Scientist: The target is the colicin D immunity protein domain-containing protein from Streptobacillus, possibly just one domain of it.

Target sequence: MELLKEMYENTYEYPKYCTDYVKRELIRLIEFFESGETRKSYIEEYIEEMIFELNDIQEIFWNGESDIDDFASKCIVNEITKIITKYRDDIDVDKVLINRKW

Starting nanobody, numbered sequentially along the chain: QVQLVESGGGLVQAGGTLKLSCAASGSNFSKLVVAWYRQAPGKQRELVASISPGGREDYADSVKGRFTISKDNAENTLYLRMNSLKPEDTAVYYCKALRVVDEEIPKYWGQGTQVTVSS

Predicted complex (target, then binder):
Amino acid sequence: MELLKEMYENTYEYPKYCTDYVKRELIRLIEFFESGETRKSYIEEYIEEMIFELNDIQEIFWNGESDIDDFASKCIVNEITKIITKYRDDIDVDKVLINRKW
Amino acid sequence: QVQLVESGGGLVQAGGTLKLSCAASGSNFSKLVVAWYRQAPGKQRELVASISPGGREDYADSVKGRFTISKDNAENTLYLRMNSLKPEDTAVYYCKALRVVDEEIPKYWGQGTQVTVSS
């Protein structure tokens, strides 16, 4: 699976190591779904905790003279949405992303 | 293990100035992503300011133009100069560090320093 292609193609705006932190969170989300958890509330909690981790990752982008700006935010939300909807049709993506600071 | 120690807090009248310091030890300061946070009673901890190696400063809207973040790599110290202090700035101020490693983002907090702004 080719995650965050548009960000990886733009290393001037997004240092590779910063995008790698985001990719790692997306891989962990996929692995979480593959682990077999079926309870909706536990899945929602996992995703909400991942969003808090991504908020910390935004600080890493700042440290690298970058940001999770509108373009990067769209890329990340699109990837999260694709992953969630691949495994579940009953999760409100907007709800689970409500705490993001990007 | 990274240790962060804040200092410089205290009681000050509205309109006053304070300078906070955060001394870091236990790791190379250049490998730390550092910021100031604060928490008022009954409120969530919030970002106040951050600074990048290249000098990019990010501030909460509530403190823009009044607070200045800076750092001294030789002294492993992060600073926050607070001007034009208001009673709503009353909070415990914390230094936060993230250590950048391959697989994890270890997070460290100082014990905090109390800032009290009287009217």

Colleague: The structures and changes in binding discussed here all come from computation, and none is measured.

Scientist: What happens with I51S in the nanobody's CDR2 together with K96A in CDR3?

Colleague: Predicted binding is weaker, and the variant has no reliable placement on the target. The binder's K96 forms salt bridges with the target's D56 and E59, which alanine cannot do. I51 has no consistent target contact, though a small polar serine could disturb the nanobody's own packing. Losing the charge is a plausible cause, but the two substitutions cannot be separated. The starting design remains the running best.

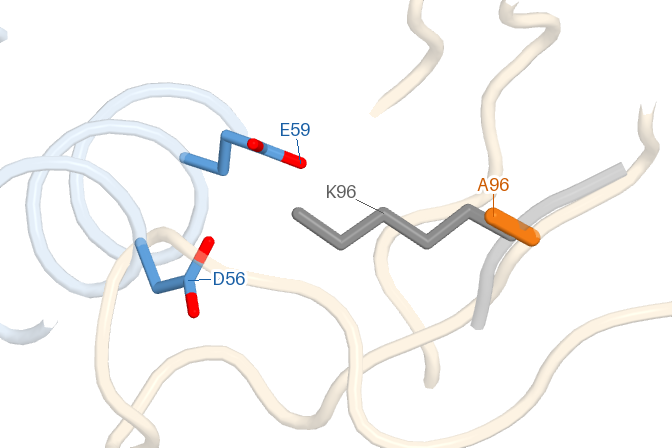
K96A is overlaid on the earlier design's pose near D56 and E59, with the old side chain in gray, the new one in orange and target residues in blue. Each close-up shows one of several predicted models, with close polar atoms joined by dashes; only those that persist from model to model count as bonds in the text.

Scientist: And L98I, also in CDR3?

Colleague: Predicted affinity falls, so leucine stays. L98 rests against the target's D56, whereas with isoleucine the binding arrangement is uncertain. The two side chains are equally large and both hydrophobic, but isoleucine branches closer to the backbone. That suggests shape matters here.

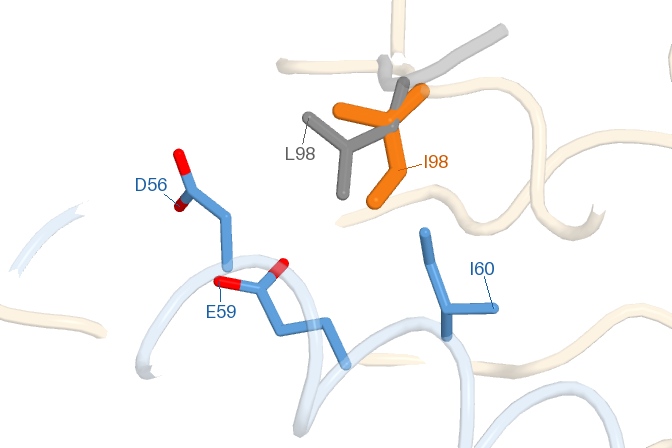
L98I is superimposed on the earlier design's pose, beside target residues D56, E59 and I60.

Scientist: What does V33I do in CDR1?

Colleague: Predicted binding is essentially unchanged. V33 lies against the target's E59 and N63, and isoleucine keeps both while reaching I60 with its extra carbon. Meanwhile, the binder's I105 loses touch with the target's I57. One hydrophobic contact may simply offset the other, and the running best keeps valine.

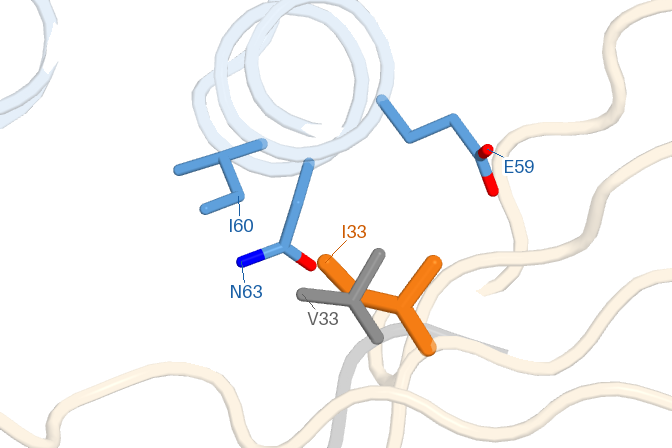
V33I is shown with target residues E59, I60 and N63.

Scientist: How does L98Q fare?

Colleague: This variant is predicted to bind more weakly. Leucine's contact with the target's D56 gives way to a complex too uncertain to interpret. Glutamine could in principle hydrogen bond to an aspartate, but there is no sign of a benefit. With both a polar replacement and an isomer faring worse, I infer that the site suits leucine's particular nonpolar shape, and L98 is retained.

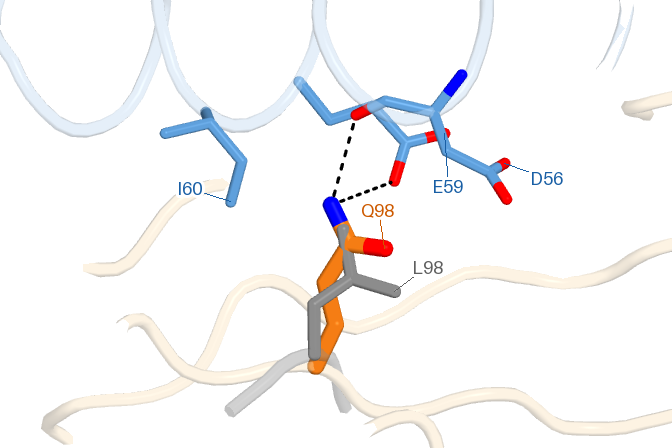
A close-up of L98Q includes the target's D56, E59 and I60.

Scientist: What about V100L, further along CDR3?

Colleague: Predicted affinity rises. Valine only grazes the target's Y21, while the longer leucine settles against I60. The binder's I105 also touches I60, so the substitution probably extends an existing hydrophobic patch and shields more of it from water. The gain comes even though the binder's R56 loses its salt bridge to the target's D67. V100L enters the running best.

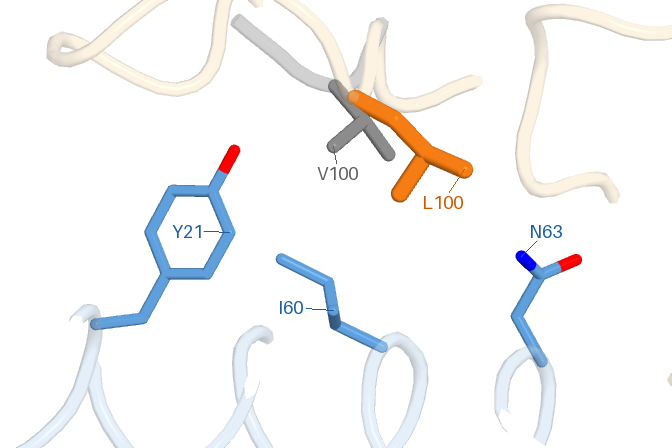
V100L appears alongside target residues Y21, I60 and N63.

Scientist: Suppose that design takes E104L and I105W together, both in CDR3.

Colleague: Predicted binding is much weaker, and neither is kept. E104 sits at the fringe of the target's R24 and R28, while I105 nestles among Y21, I57 and I60. The variant has no dependable docked structure. Tryptophan may be too large for that cluster, or removing a negative charge near two arginines may hurt. This pair alone cannot tell us which.

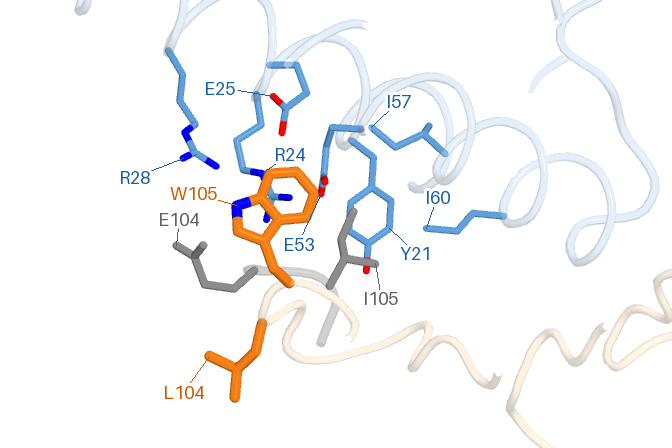
E104L and I105W are laid over the earlier design's pose, with target residues Y21, R24, E25, R28, E53, I57 and I60.

Scientist: What comes of D102G in the same loop?

Colleague: Predicted affinity falls sharply, so aspartate stays. In the running best, D102 only brushes the target's R24, yet with glycine the nanobody finds no convincing position. So light a contact does not explain so large a loss. Glycine may make CDR3 too flexible, and it also removes a charge that could be attracted to R24.

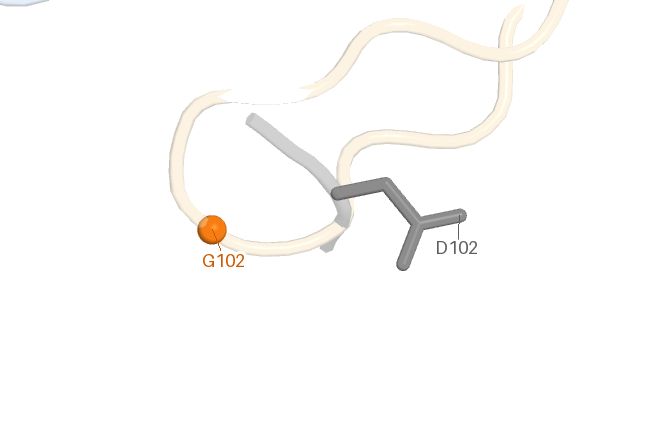
D102G is placed on the earlier design's pose, with no target residue near enough to draw.

Scientist: And two aromatic substitutions, L98F with E104Y?

Colleague: The pair is predicted to bind far more weakly and is dropped. L98's contact with the target's D56 and E104's faint approach to R24 and R28 have no trustworthy counterparts in the variant. A rigid phenyl ring fitting poorly at 98 would agree with the other replacements there, but the tyrosine could also contribute.

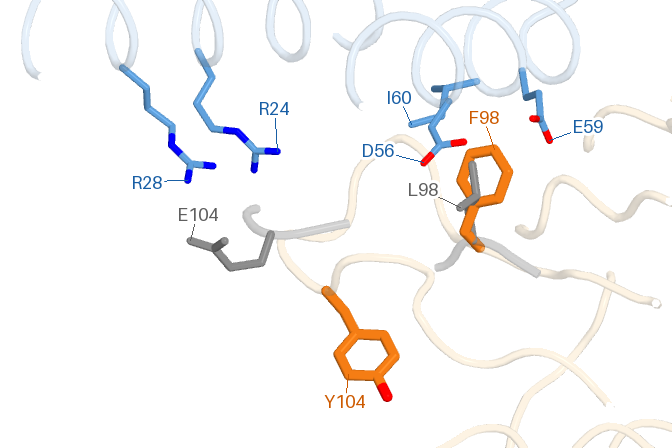
L98F and E104Y are overlaid on the earlier design's pose near the target's R24, R28, D56, E59 and I60.

Scientist: What does I105W do by itself?

Colleague: Predicted binding is again much weaker, so this substitution is enough for a large loss without E104L. Isoleucine fits against the target's Y21, I57 and I60, and with tryptophan no clear binding mode emerges. Both are hydrophobic, so the likely difficulty is fitting a broad double ring into a space suited to a compact side chain. I105 stays.

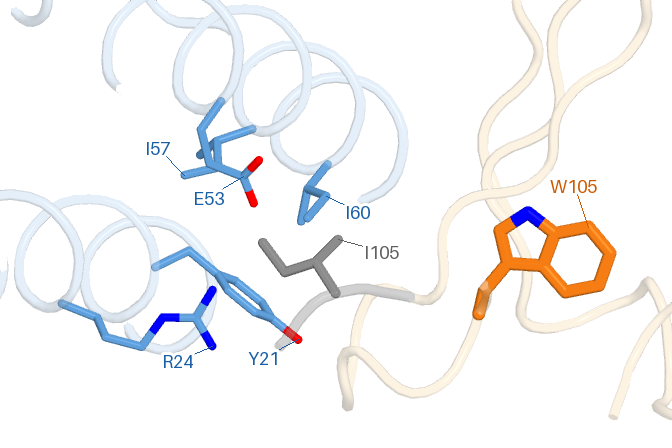
I105W is superimposed on the earlier design's pose among target residues Y21, R24, E53, I57 and I60.

Scientist: Over in CDR2, what is the effect of R56V?

Colleague: There is a steep fall in predicted affinity. The binder's R56 hydrogen bonds to the backbone of S66, in a target loop that also carries the acidic E65 and D67. Valine is short, uncharged and has no side-chain donor, and the variant's placement is unresolved. Arginine's reach and positive charge probably suit this loop, and it remains in the running best.

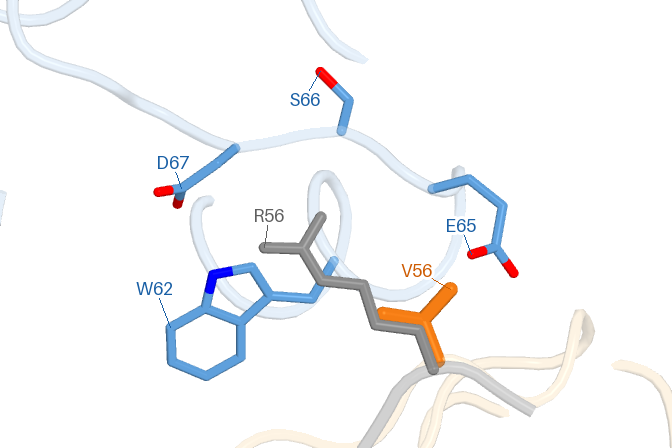
R56V is laid over the earlier design's pose beside the target's W62, E65, S66 and D67.

Scientist: How about D58H in CDR2 combined with E103P in CDR3?

Colleague: Together they are predicted to bind more tightly. D58 hardly reaches the target's W62, whereas histidine lies against it and forms a hydrogen bond. Likewise, E103 only skims the target's R24, whereas proline makes close contact. A histidine ring is a reasonable partner for tryptophan, and proline may stiffen the loop, though neither can be credited individually. The binder's R56 loses its hydrogen bond to S66, so that bond alone may not explain the R56V result. Both substitutions are carried forward.

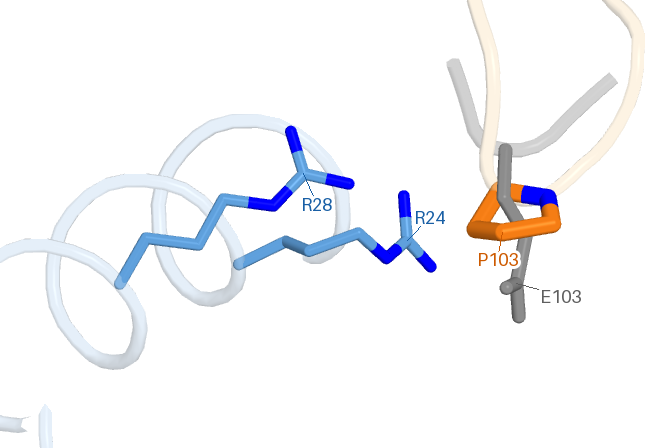
E103P is shown with target residues R24 and R28.

Scientist: Next, S52T and P53K, side by side in CDR2?

Colleague: Predicted binding is stronger. S52 hydrogen bonds to the target's E65, while threonine, with its added methyl group, instead presses against W62 and N63. P53 already touches N63, and lysine keeps that contact and adds a hydrogen bond involving the backbone. Two more hydrogen bonds disappear, from the binder's G54 backbone to E65 and from H58 to W62. A closer fit around W62 and N63 seems to outweigh those losses, although each substitution's share is unknown. Both join the running best.

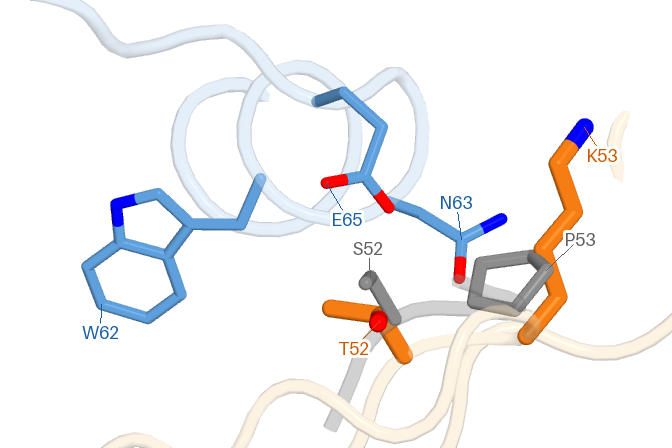
S52T and P53K appear with the target's W62, N63 and E65.

Scientist: With those changes in place, what does I105W give?

Colleague: It is predicted to bind much more weakly than the running best. I105 still sits among the target's Y21, I57 and I60, and tryptophan again leaves the complex poorly defined. The changes in CDR2 and at 103 apparently make no room for it, so isoleucine is kept.

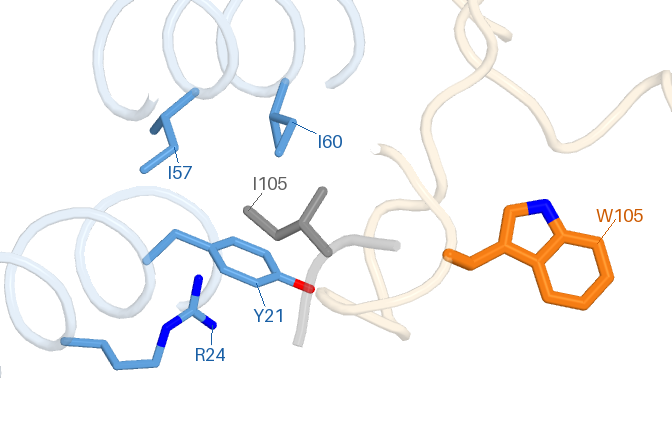
I105W is set on the earlier design's pose near target residues Y21, R24, I57 and I60.

Scientist: And its CDR3 neighbor, with P106L?

Colleague: Predicted affinity rises, and this becomes the running best. Neither proline nor leucine has a lasting contact with the target, so the contacts do not account for the gain. Position 106 lies between the binder's I105 and K107, which forms salt bridges with the target's E53 and D56. Releasing proline's backbone constraint might help those neighbors settle, but that is conjecture.

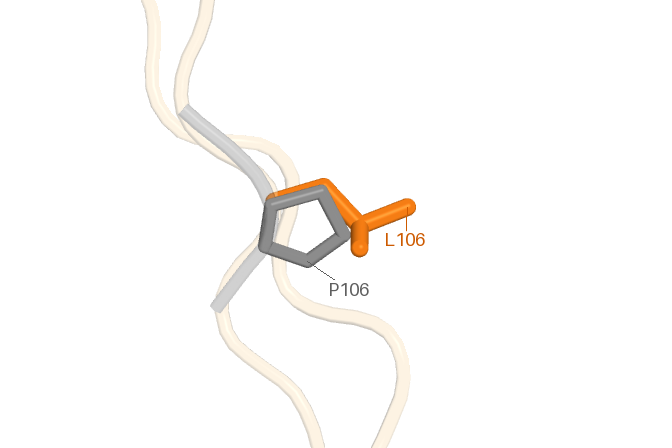
P106L is shown in close-up, with no target residue within drawing range.

Scientist: What happens to I105W with leucine next door?

Colleague: Once more, predicted binding is far weaker. Isoleucine's contacts with the target's Y21, I57 and I60 are replaced by no credible arrangement. The loss occurs with either proline or leucine at 106, which points to the tryptophan's own bulk rather than a stiff neighbor. The running best stands.

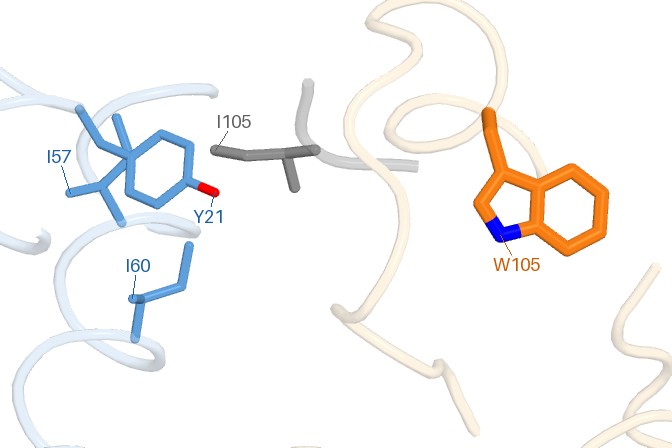
I105W is overlaid on the earlier design's pose with the target's Y21, I57 and I60.

Scientist: What about E104L alone?

Colleague: Predicted affinity stays about level. In the running best, E104 makes only glancing contact with the target's Y21 and R28. With leucine, a backbone hydrogen bond to Y21 appears, while the one from the binder's P103 backbone to R24 is lost. That looks like an even trade, and it suggests the charge at 104 is dispensable in this design. The substitution is not adopted.

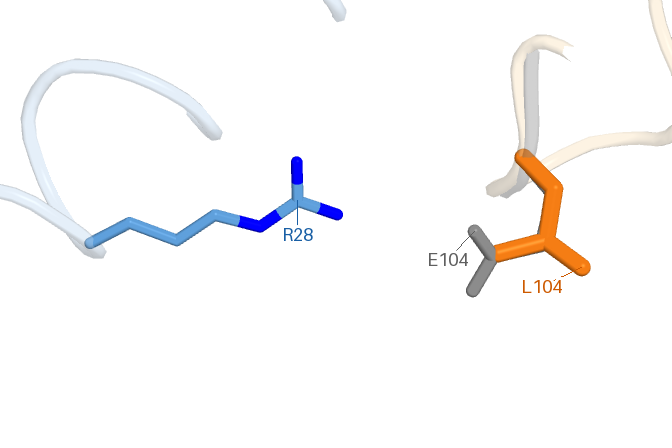
E104L is shown near the target's R28.

Scientist: And L32N in CDR1?

Colleague: The variant is predicted to bind more weakly, so leucine stays. Neither residue consistently touches the target, leaving no direct explanation. L32 may support the nanobody's loops from within, including the adjacent V33, in a way that polar asparagine cannot.

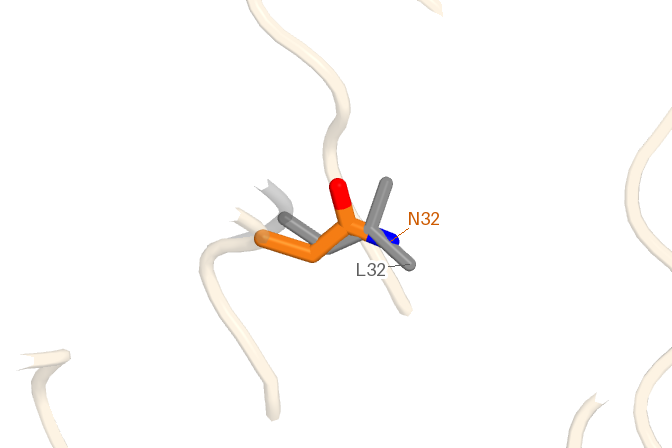
L32N is shown with no target residue close enough to include.

Scientist: Which design comes out best overall?

Colleague: The one carrying S52T, P53K, D58H, V100L, E103P and P106L. Its predicted binding is much stronger than the starting design's, and its interface is modelled with confidence.

Its sequence is: QVQLVESGGGLVQAGGTLKLSCAASGSNFSKLVVAWYRQAPGKQRELVASITKGGREHYADSVKGRFTISKDNAENTLYLRMNSLKPEDTAVYYCKALRLVDPEILKYWGQGTQVTVSS

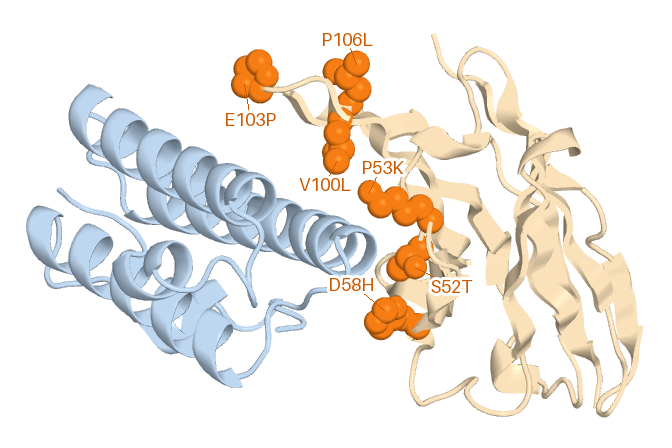
The whole final complex has the target in pale blue and the binder in pale orange, with side chains that differ from the start as orange spheres.

Scientist: So what does this target want from a binder?

Colleague: The predictions favor medium-sized aliphatic side chains over the target's Y21, I57 and I60, supplied by the binder's L98, L100 and I105. Beside that patch, they favor complementary charges: the binder's K96 and K107 pair with the target's E53, D56 and E59, while D102 forms a salt bridge with R24 in the final design and P103 lies against the same arginine. The binder's Y37 adds a hydrogen bond to E59.

Around the target's W62 and N63, they favor a close-fitting surface, formed by the binder's V33, L47, S50, T52, K53 and H58, even at the cost of some hydrogen bonds. They also favor leucine at binder positions 32 and 106 and arginine at 56, although none has a steady target contact in the final design.

The things to avoid are tryptophan at 105, glycine at 102, valine at 56, asparagine at 32 and the tested replacements for L98. Removing K96's charge and placing an aromatic ring at 98 are both suspect, though each was tried only alongside another substitution. Positions 33 and 104 look more forgiving, accepting isoleucine and leucine respectively with little predicted change.